A nanobody against a Rhodococcus DUF3263 protein

The starting design is a nanobody whose three binding loops, the CDRs, rest against a largely helical site on a DUF3263 domain-containing protein from Rhodococcus. All structures and outcomes here are computed, and none has been checked by experiment.

Target sequence: MTKDELAMLDFAVKWAPFGGGDEHILPEFGVFPAVFYRRLQRLLTRHPSVNDSVRRRLDELCTVKLTPARPDRRRSHSRVPTMH

Starting nanobody: QVQLVESGGGLVQPGGRLRLSCAASGFTSSISFMQWYRQSPGTERELVAAILSDGSRTDYGDSVKGRFTISRDNAKTTVYLEMNSLKPEDTATYYCSAVGVSGEYWGRGTQVTVSS

Predicted starting complex, target first:
């Protein structure tokens, strides 16, 4: 994992409980949020050794951020712990 | 070995207050944030509060905003949940969690019961 990939991963984990930290992405990484989340999604695919619980959190986040809003869904995004 | 130990739960009357503590030990890698979840029988776990490891940001579930406060000590090994204006609906098992790039860790929980 490169230094840049580790920085993206650390940022994404840090901000995940707060909805992703989108307002900080352009200042920190020089890209818009959609570009960041596409890169993060590819990073997760390239690195299957990422902890399963962390990967599931970040996969869900990427899906939310990269999916256009749907007018028919008022779905609660409850965070279900995966380590019990 | 990694351990998260919750304490401070108990029986309290509506309108009362409690302070939960979560002591963290045995971590060999950095923790990005800590959080409290709760669960009542027959329901899904609900996020209560989260705090960044440096203490710079907090967030709360809608049902507890204005009543609960998450905080941490200066050594950053203990996280607290100050619970005020407690309601019967707050009755649940409260779980502490710590999350970093290397994993997600959970305590065994502490019971809070709010009843007359």
């Amino acid at each position: 994992m490169t230094k840049d990939e580790l920085a993206m991963l650390d940022f994404a984990v840090k901000w995940a409980p707060f909805g992703g930290g989108d307002e900080h992405i352009l200042p920190e990484f020089g890209v818009f949020p959609a570009v960041f989340y596409r890169r993060l999604q590819r990073l997760l695919t390239r690195h299957p050794s990422v902890n399963d619980s962390v990967r599931r959190r970040l996969d869900e986040l990427c899906t939310v951020k990269l999916t256009p809003a749907r007018p028919d869904r008022r779905r609660s995004h409850s965070r279900v712990p995966t380590m019990h | 070995q990694v351990q998260l130990v919750e304490s401070g739960g108990g029986l309290v009357q509506p309108g009362g207050r409690l302070r939960l503590s979560c002591a963290a030990s045995g971590f060999t890698s950095s923790i990005s944030f800590m959080q409290w979840y709760r669960q009542s029988p027959g329901t899904e776990r609900e996020l209560v509060a989260a705090i960044l490891s440096d203490g710079s940001r907090t967030d709360y579930g809608d049902s507890v905003k204005g009543r609960f406060t998450i905080s941490r000590d200066n050594a950053k090994t203990t996280v607290y949940l100050e619970m005020n204006s407690l309601k019967p609906e707050d009755t649940a098992t409260y779980y502490c969690s710590a999350v970093g790039v290397s994993g997600e860790y959970w305590g065994r929980g502490t019971q809070v019961t709010v009843s007359s």

Numbering runs sequentially along each chain, not by an antibody scheme. CDR1 covers the target's Val13, Lys14 and Pro17, and CDR2 meets its Lys14, Trp15 and Phe18. CDR3 reaches the target's Leu9, Asp10, Ser53 and Arg57. Every edit is made in the binder and judged against the parent sequence, the best design so far.

Problem: Give me a call on Ile51 to Leu together with Glu104 to Gln: keep, cut, or indifferent?

Solution: Cut; predicted binding is far worse. Ile51 in CDR2 only grazes the target's Phe18, while Glu104 in CDR3 hydrogen-bonds to the target's Ser53 and forms a salt bridge with its Arg57. The edited binder cannot be placed reliably. Losing the charge pair is a plausible cause, but neither edit is tested alone.

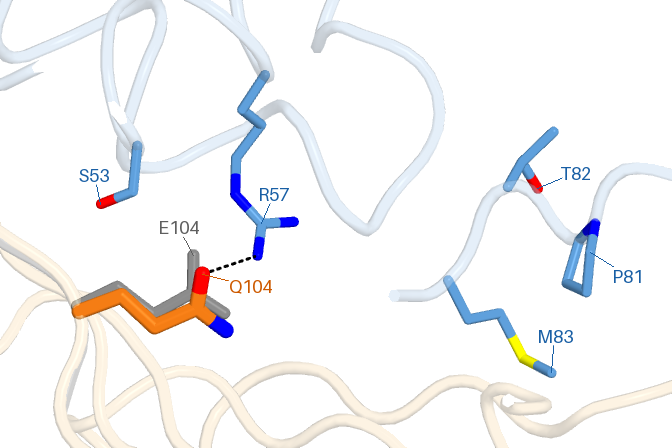
Glu104 to Gln near the target's Ser53 and Arg57, with the old side chain gray, the new one orange and target residues blue. Throughout, dashed lines are the polar contacts of just the one model drawn; the text follows the consensus of the predictions, so the two can differ.

Problem: May I ask whether Asp59 to Leu is bad news for binding?

Solution: No, the prediction is good news, and this becomes the parent sequence. Asp59 in CDR2 lies against the target's Phe18; leucine keeps that contact and adds its Pro17. A hydrocarbon side chain probably suits these nonpolar rings better than a carboxylate, which prefers water.

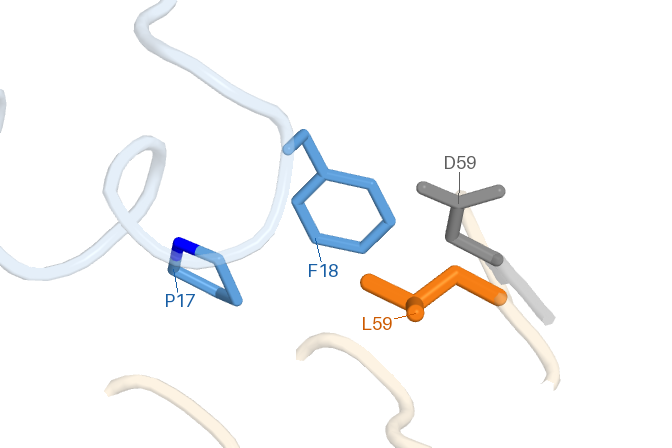
Asp59 to Leu beside the target's Pro17 and Phe18.

Problem: Suppose someone swaps Phe33 to Trp. Would that be an upgrade?

Solution: No, a large predicted downgrade. Both rings at this CDR1 position touch the target's Val13, Pro17 and Arg57, though the binder's Val99 loses its contact with that arginine. The larger ring may crowd the site, but the contacts hardly explain so steep a fall.

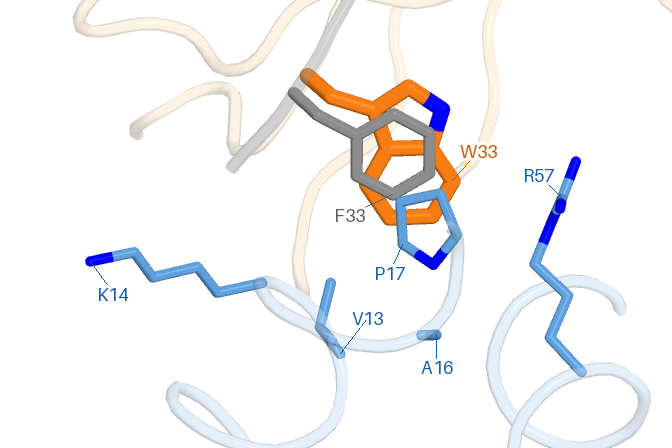
Phe33 to Trp with the target's Val13, Pro17 and Arg57.

Problem: Is it true that Leu52 to Met would leave binding unaffected?

Solution: No, predicted binding rises, and the edit joins the parent sequence. Like leucine, methionine at this CDR2 position lies against the target's Lys14, Trp15 and Phe18. The binder's Phe33 and Ala50 now also meet that phenylalanine, so the flexible, unbranched chain may let its neighbours settle closer.

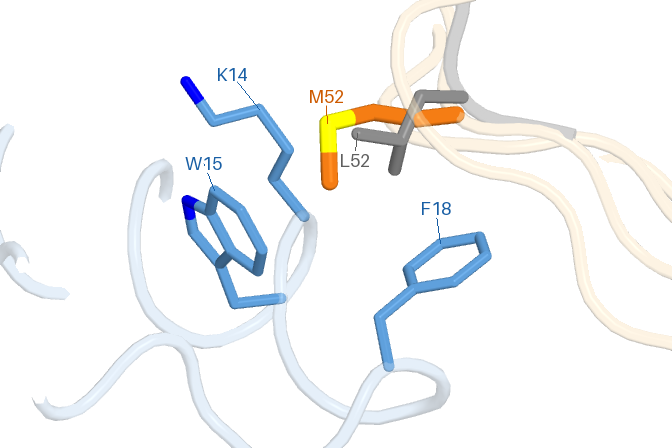
Leu52 to Met against the target's Lys14, Trp15 and Phe18.

Problem: What is the call on the binder's Arg57 to Lys: keep, cut, or indifferent?

Solution: Indifferent; predicted binding is about flat, and the parent sequence stands. Either CDR2 side chain rests on the target's Trp15 and Phe18, suggesting that covering these rings does not require arginine's particular head group.

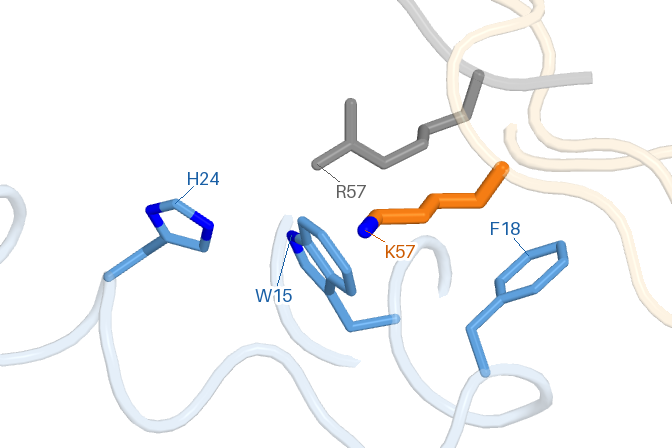
The binder's Arg57 to Lys near the target's Trp15 and Phe18.

Problem: Is Gly100 to Phe bad news for the binder?

Solution: Neither good nor bad in the prediction, so glycine stays. Even with a ring, this CDR3 position only brushes the target's Val13 and Val54. The binder's Phe33 and Val101 gain contacts, but its Val99 leaves the target's Arg57 and its Glu104 loses the hydrogen bond to the target's Ser53. These changes may cancel.

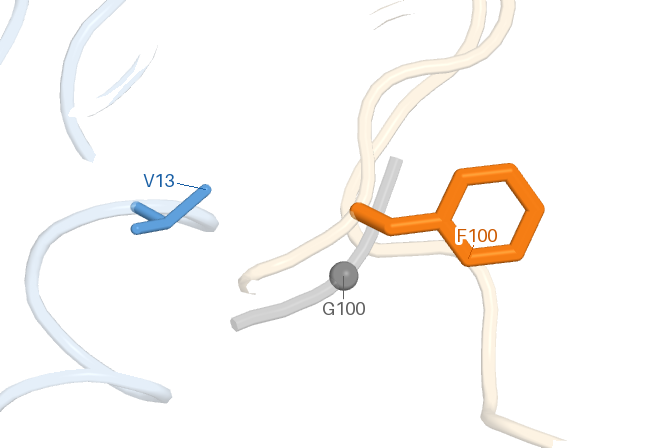
Gly100 to Phe near the target's Val13.

Problem: Suppose we change Phe33 to Gly. Is that an upgrade?

Solution: No, it is computed to be a large downgrade. The ring covers the target's Val13, Pro17 and Phe18, whereas glycine makes no lasting contact. The binder's Ala50 and Leu59 also lose contacts on this patch, so the ring appears to support the surrounding interface.

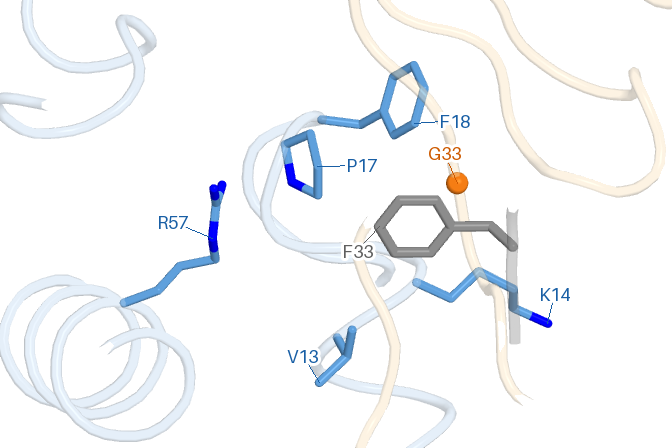
Phe33 to Gly with the target's Val13, Pro17 and Phe18.

Problem: Would Val99 to Trp leave binding unaffected?

Solution: No, predicted binding drops, and valine stays. Val99 in CDR3 touches the target's Arg57, and tryptophan spreads onto its Ser53 and Val54 too. However, the binder's Glu104 loses its salt bridge to that arginine, which may cost more than the extra coverage returns.

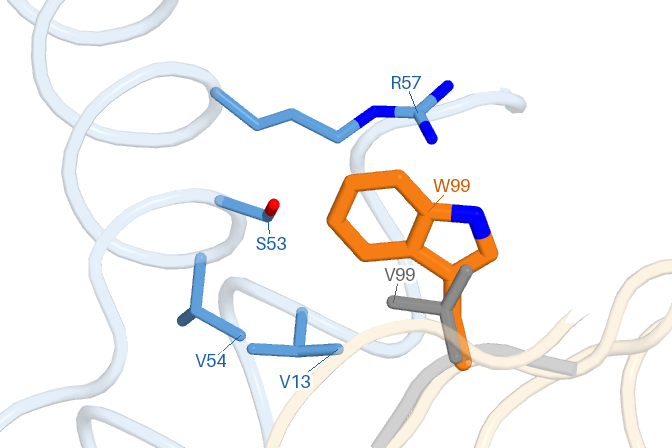
Val99 to Trp beside the target's Ser53, Val54 and Arg57.

Problem: Give me a call on Phe33 to Tyr together with Ser102 to Tyr: keep, cut, or indifferent?

Solution: Keep; predicted binding improves, and both enter the parent sequence. Tyr33 retains the target's Val13, Pro17 and Phe18. In CDR3, Ser102 only skims the target's Asn51, but Tyr102 reaches its Met1, Leu6 and Ser49. The binder's Ser32 gains a hydrogen bond to the target's Asp10, while Val101 meets the target's Leu6 and bonds backbone to backbone with its Asn51. The newly covered patch may help, but the credit belongs to the pair.

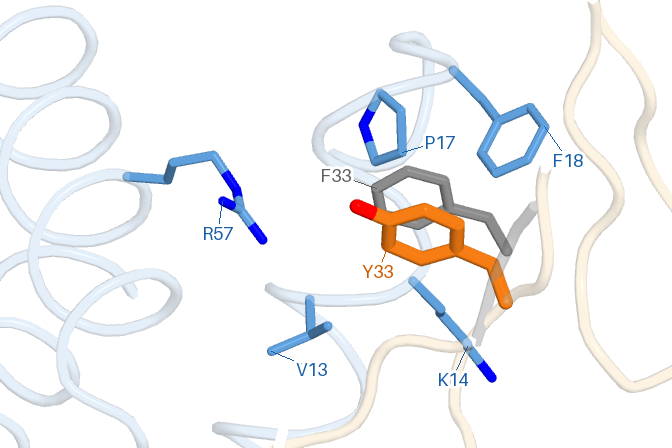
Phe33 to Tyr with the target's Val13, Pro17 and Phe18.

Problem: May I ask whether Tyr33 to Pro is bad news?

Solution: Yes, very bad news for predicted binding. Proline keeps the target's Pro17 and Phe18 but trades its Val13 for Lys14. The binder's Ser32 also loses the target's Asp10 and Val13. Proline's short, constrained ring probably cannot fill the space and may distort CDR1.

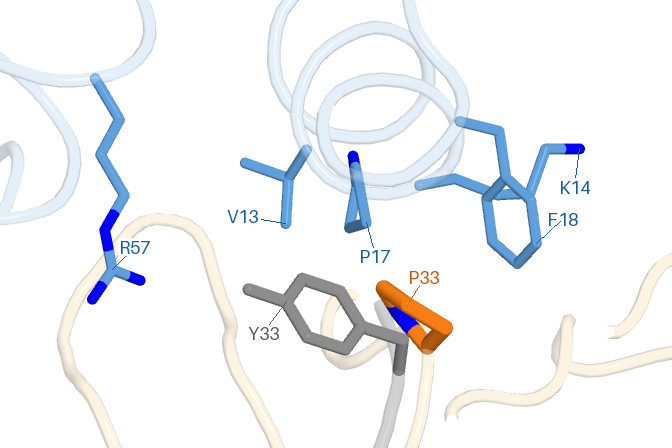
Tyr33 to Pro with the target's Val13, Lys14, Pro17 and Phe18.

Problem: Suppose someone swaps Ala50 to Pro. Would that be an upgrade?

Solution: No, the prediction is more of a wash, so alanine stays. Ala50 in CDR2 touches the target's Phe18, and proline adds its Pro17. The binder's Tyr33 and Leu59 lose those respective partners, so coverage seems merely redistributed.

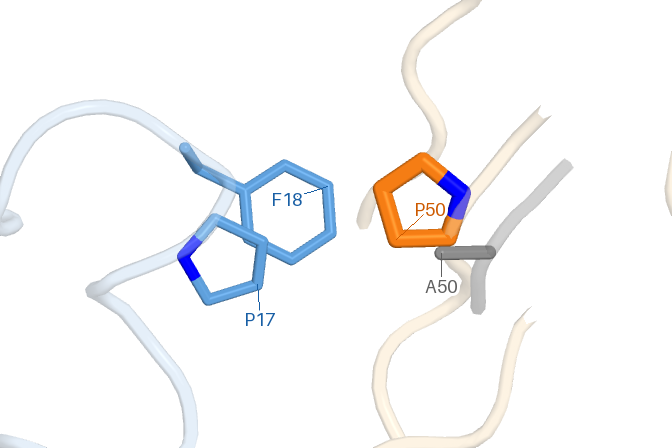
Ala50 to Pro beside the target's Pro17 and Phe18.

Problem: Is it true that the binder's Arg57 to Tyr would leave binding unaffected?

Solution: Yes, essentially unaffected in the model, and arginine stays. Tyrosine covers the same Trp15 and Phe18 of the target, so positive charge appears dispensable here.

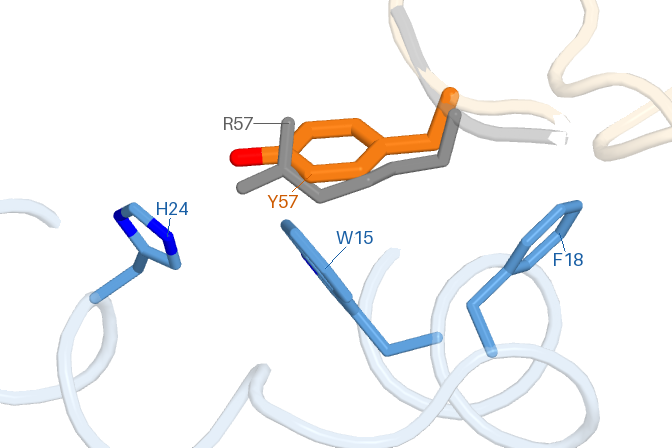
The binder's Arg57 to Tyr near the target's Trp15 and Phe18.

Problem: Keep, cut, or indifferent on Tyr102 to Glu?

Solution: Cut; predicted binding worsens sharply. Glutamate gives up the target's Met1, Leu6 and Ser49 and only grazes its Asn51. The binder's Val101 also loses the target's Leu6 and the backbone bond to Asn51. A charge probably suits this largely nonpolar patch poorly.

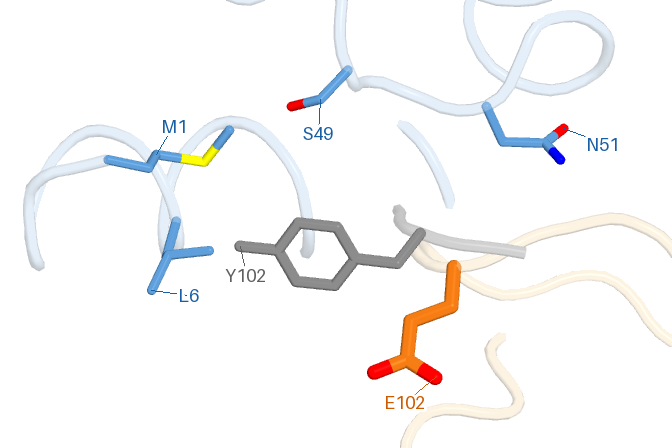
Tyr102 to Glu with the target's Met1, Leu6, Ser49 and Asn51.

Problem: Is Tyr102 to Lys bad news for binding?

Solution: Yes, the predicted loss is large. Lysine makes a backbone hydrogen bond with the target's Asn51 but abandons tyrosine's patch, and the binder's Ser32 loses its bond to the target's Asp10. Since both charge signs fare poorly, the missing ring coverage is a likely cause.

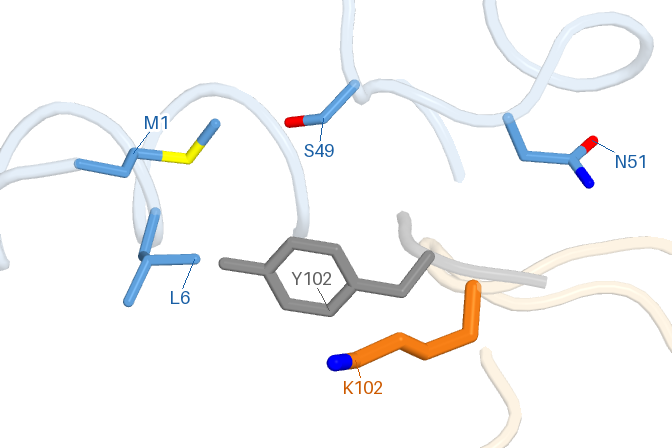
Tyr102 to Lys with the target's Met1, Leu6, Ser49 and Asn51.

Problem: Suppose we combine the binder's Arg57 to Phe with Tyr102 to Trp. Is that an upgrade?

Solution: No, a large predicted downgrade. Phe57 still covers the target's Trp15 and Phe18, and Trp102 keeps the target's Met1, Leu6 and Ser49 while adding Val50. The contacts do not explain the fall. Tolerance of tyrosine at position 57 casts suspicion on the bulky tryptophan, but neither edit is isolated.

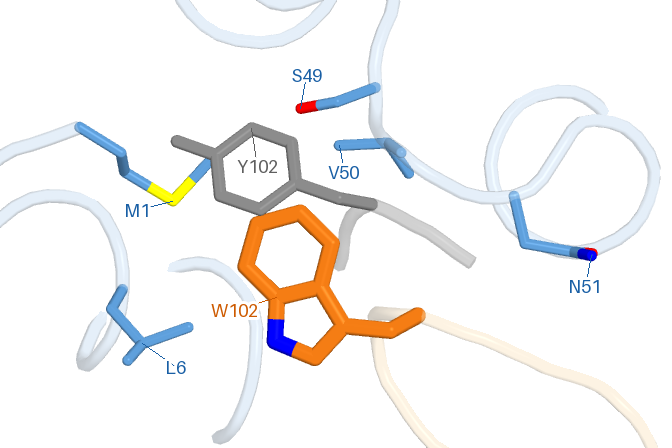
Tyr102 to Trp with the target's Met1, Leu6, Ser49 and Val50.

Problem: Is it true that Tyr102 to Arg would leave binding unaffected?

Solution: No, predicted binding drops steeply. Arginine leaves tyrosine's patch and only skims the target's Asn51, and the binder shifts position. Its Ser32 and Val101 lose their hydrogen bonds, again suggesting that a charged chain cannot replace the ring.

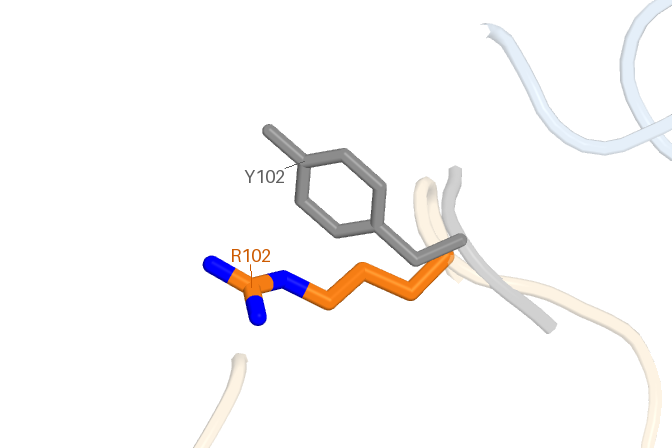
Tyr102 to Arg, with the old binder overlaid on the new pose and no target residue close enough to draw.

The best design carries Phe33 to Tyr, Leu52 to Met, Asp59 to Leu and Ser102 to Tyr. Its predicted binding is far better than the starting design's, with a confidently modelled interface.

Final nanobody: QVQLVESGGGLVQPGGRLRLSCAASGFTSSISYMQWYRQSPGTERELVAAIMSDGSRTLYGDSVKGRFTISRDNAKTTVYLEMNSLKPEDTATYYCSAVGVYGEYWGRGTQVTVSS

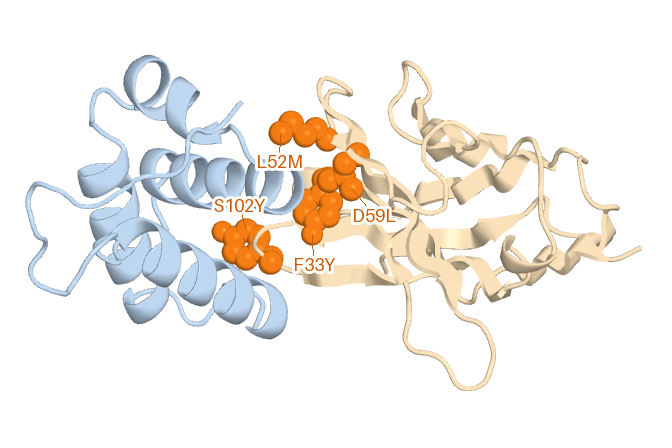
The final complex, with the target pale blue, the binder pale orange and side chains that differ from the start as orange spheres.

The predictions favor nonpolar coverage of the target's Val13, Trp15, Pro17 and Phe18, supplied by a phenylalanine or tyrosine ring at binder position 33, methionine at 52 and leucine at 59. Binder position 57 accepts arginine, lysine or tyrosine. They also favor tyrosine at 102, over the target's Met1 and Leu6. Around this core, the favored design keeps polar links from Ser32 to the target's Asp10, from the Val101 backbone to its Asn51, and from Glu104 to its Ser53 and Arg57. The predictions argue against glycine, proline or tryptophan at 33, tryptophan at 99 and charged side chains at 102, and they give no reward for bulk alone.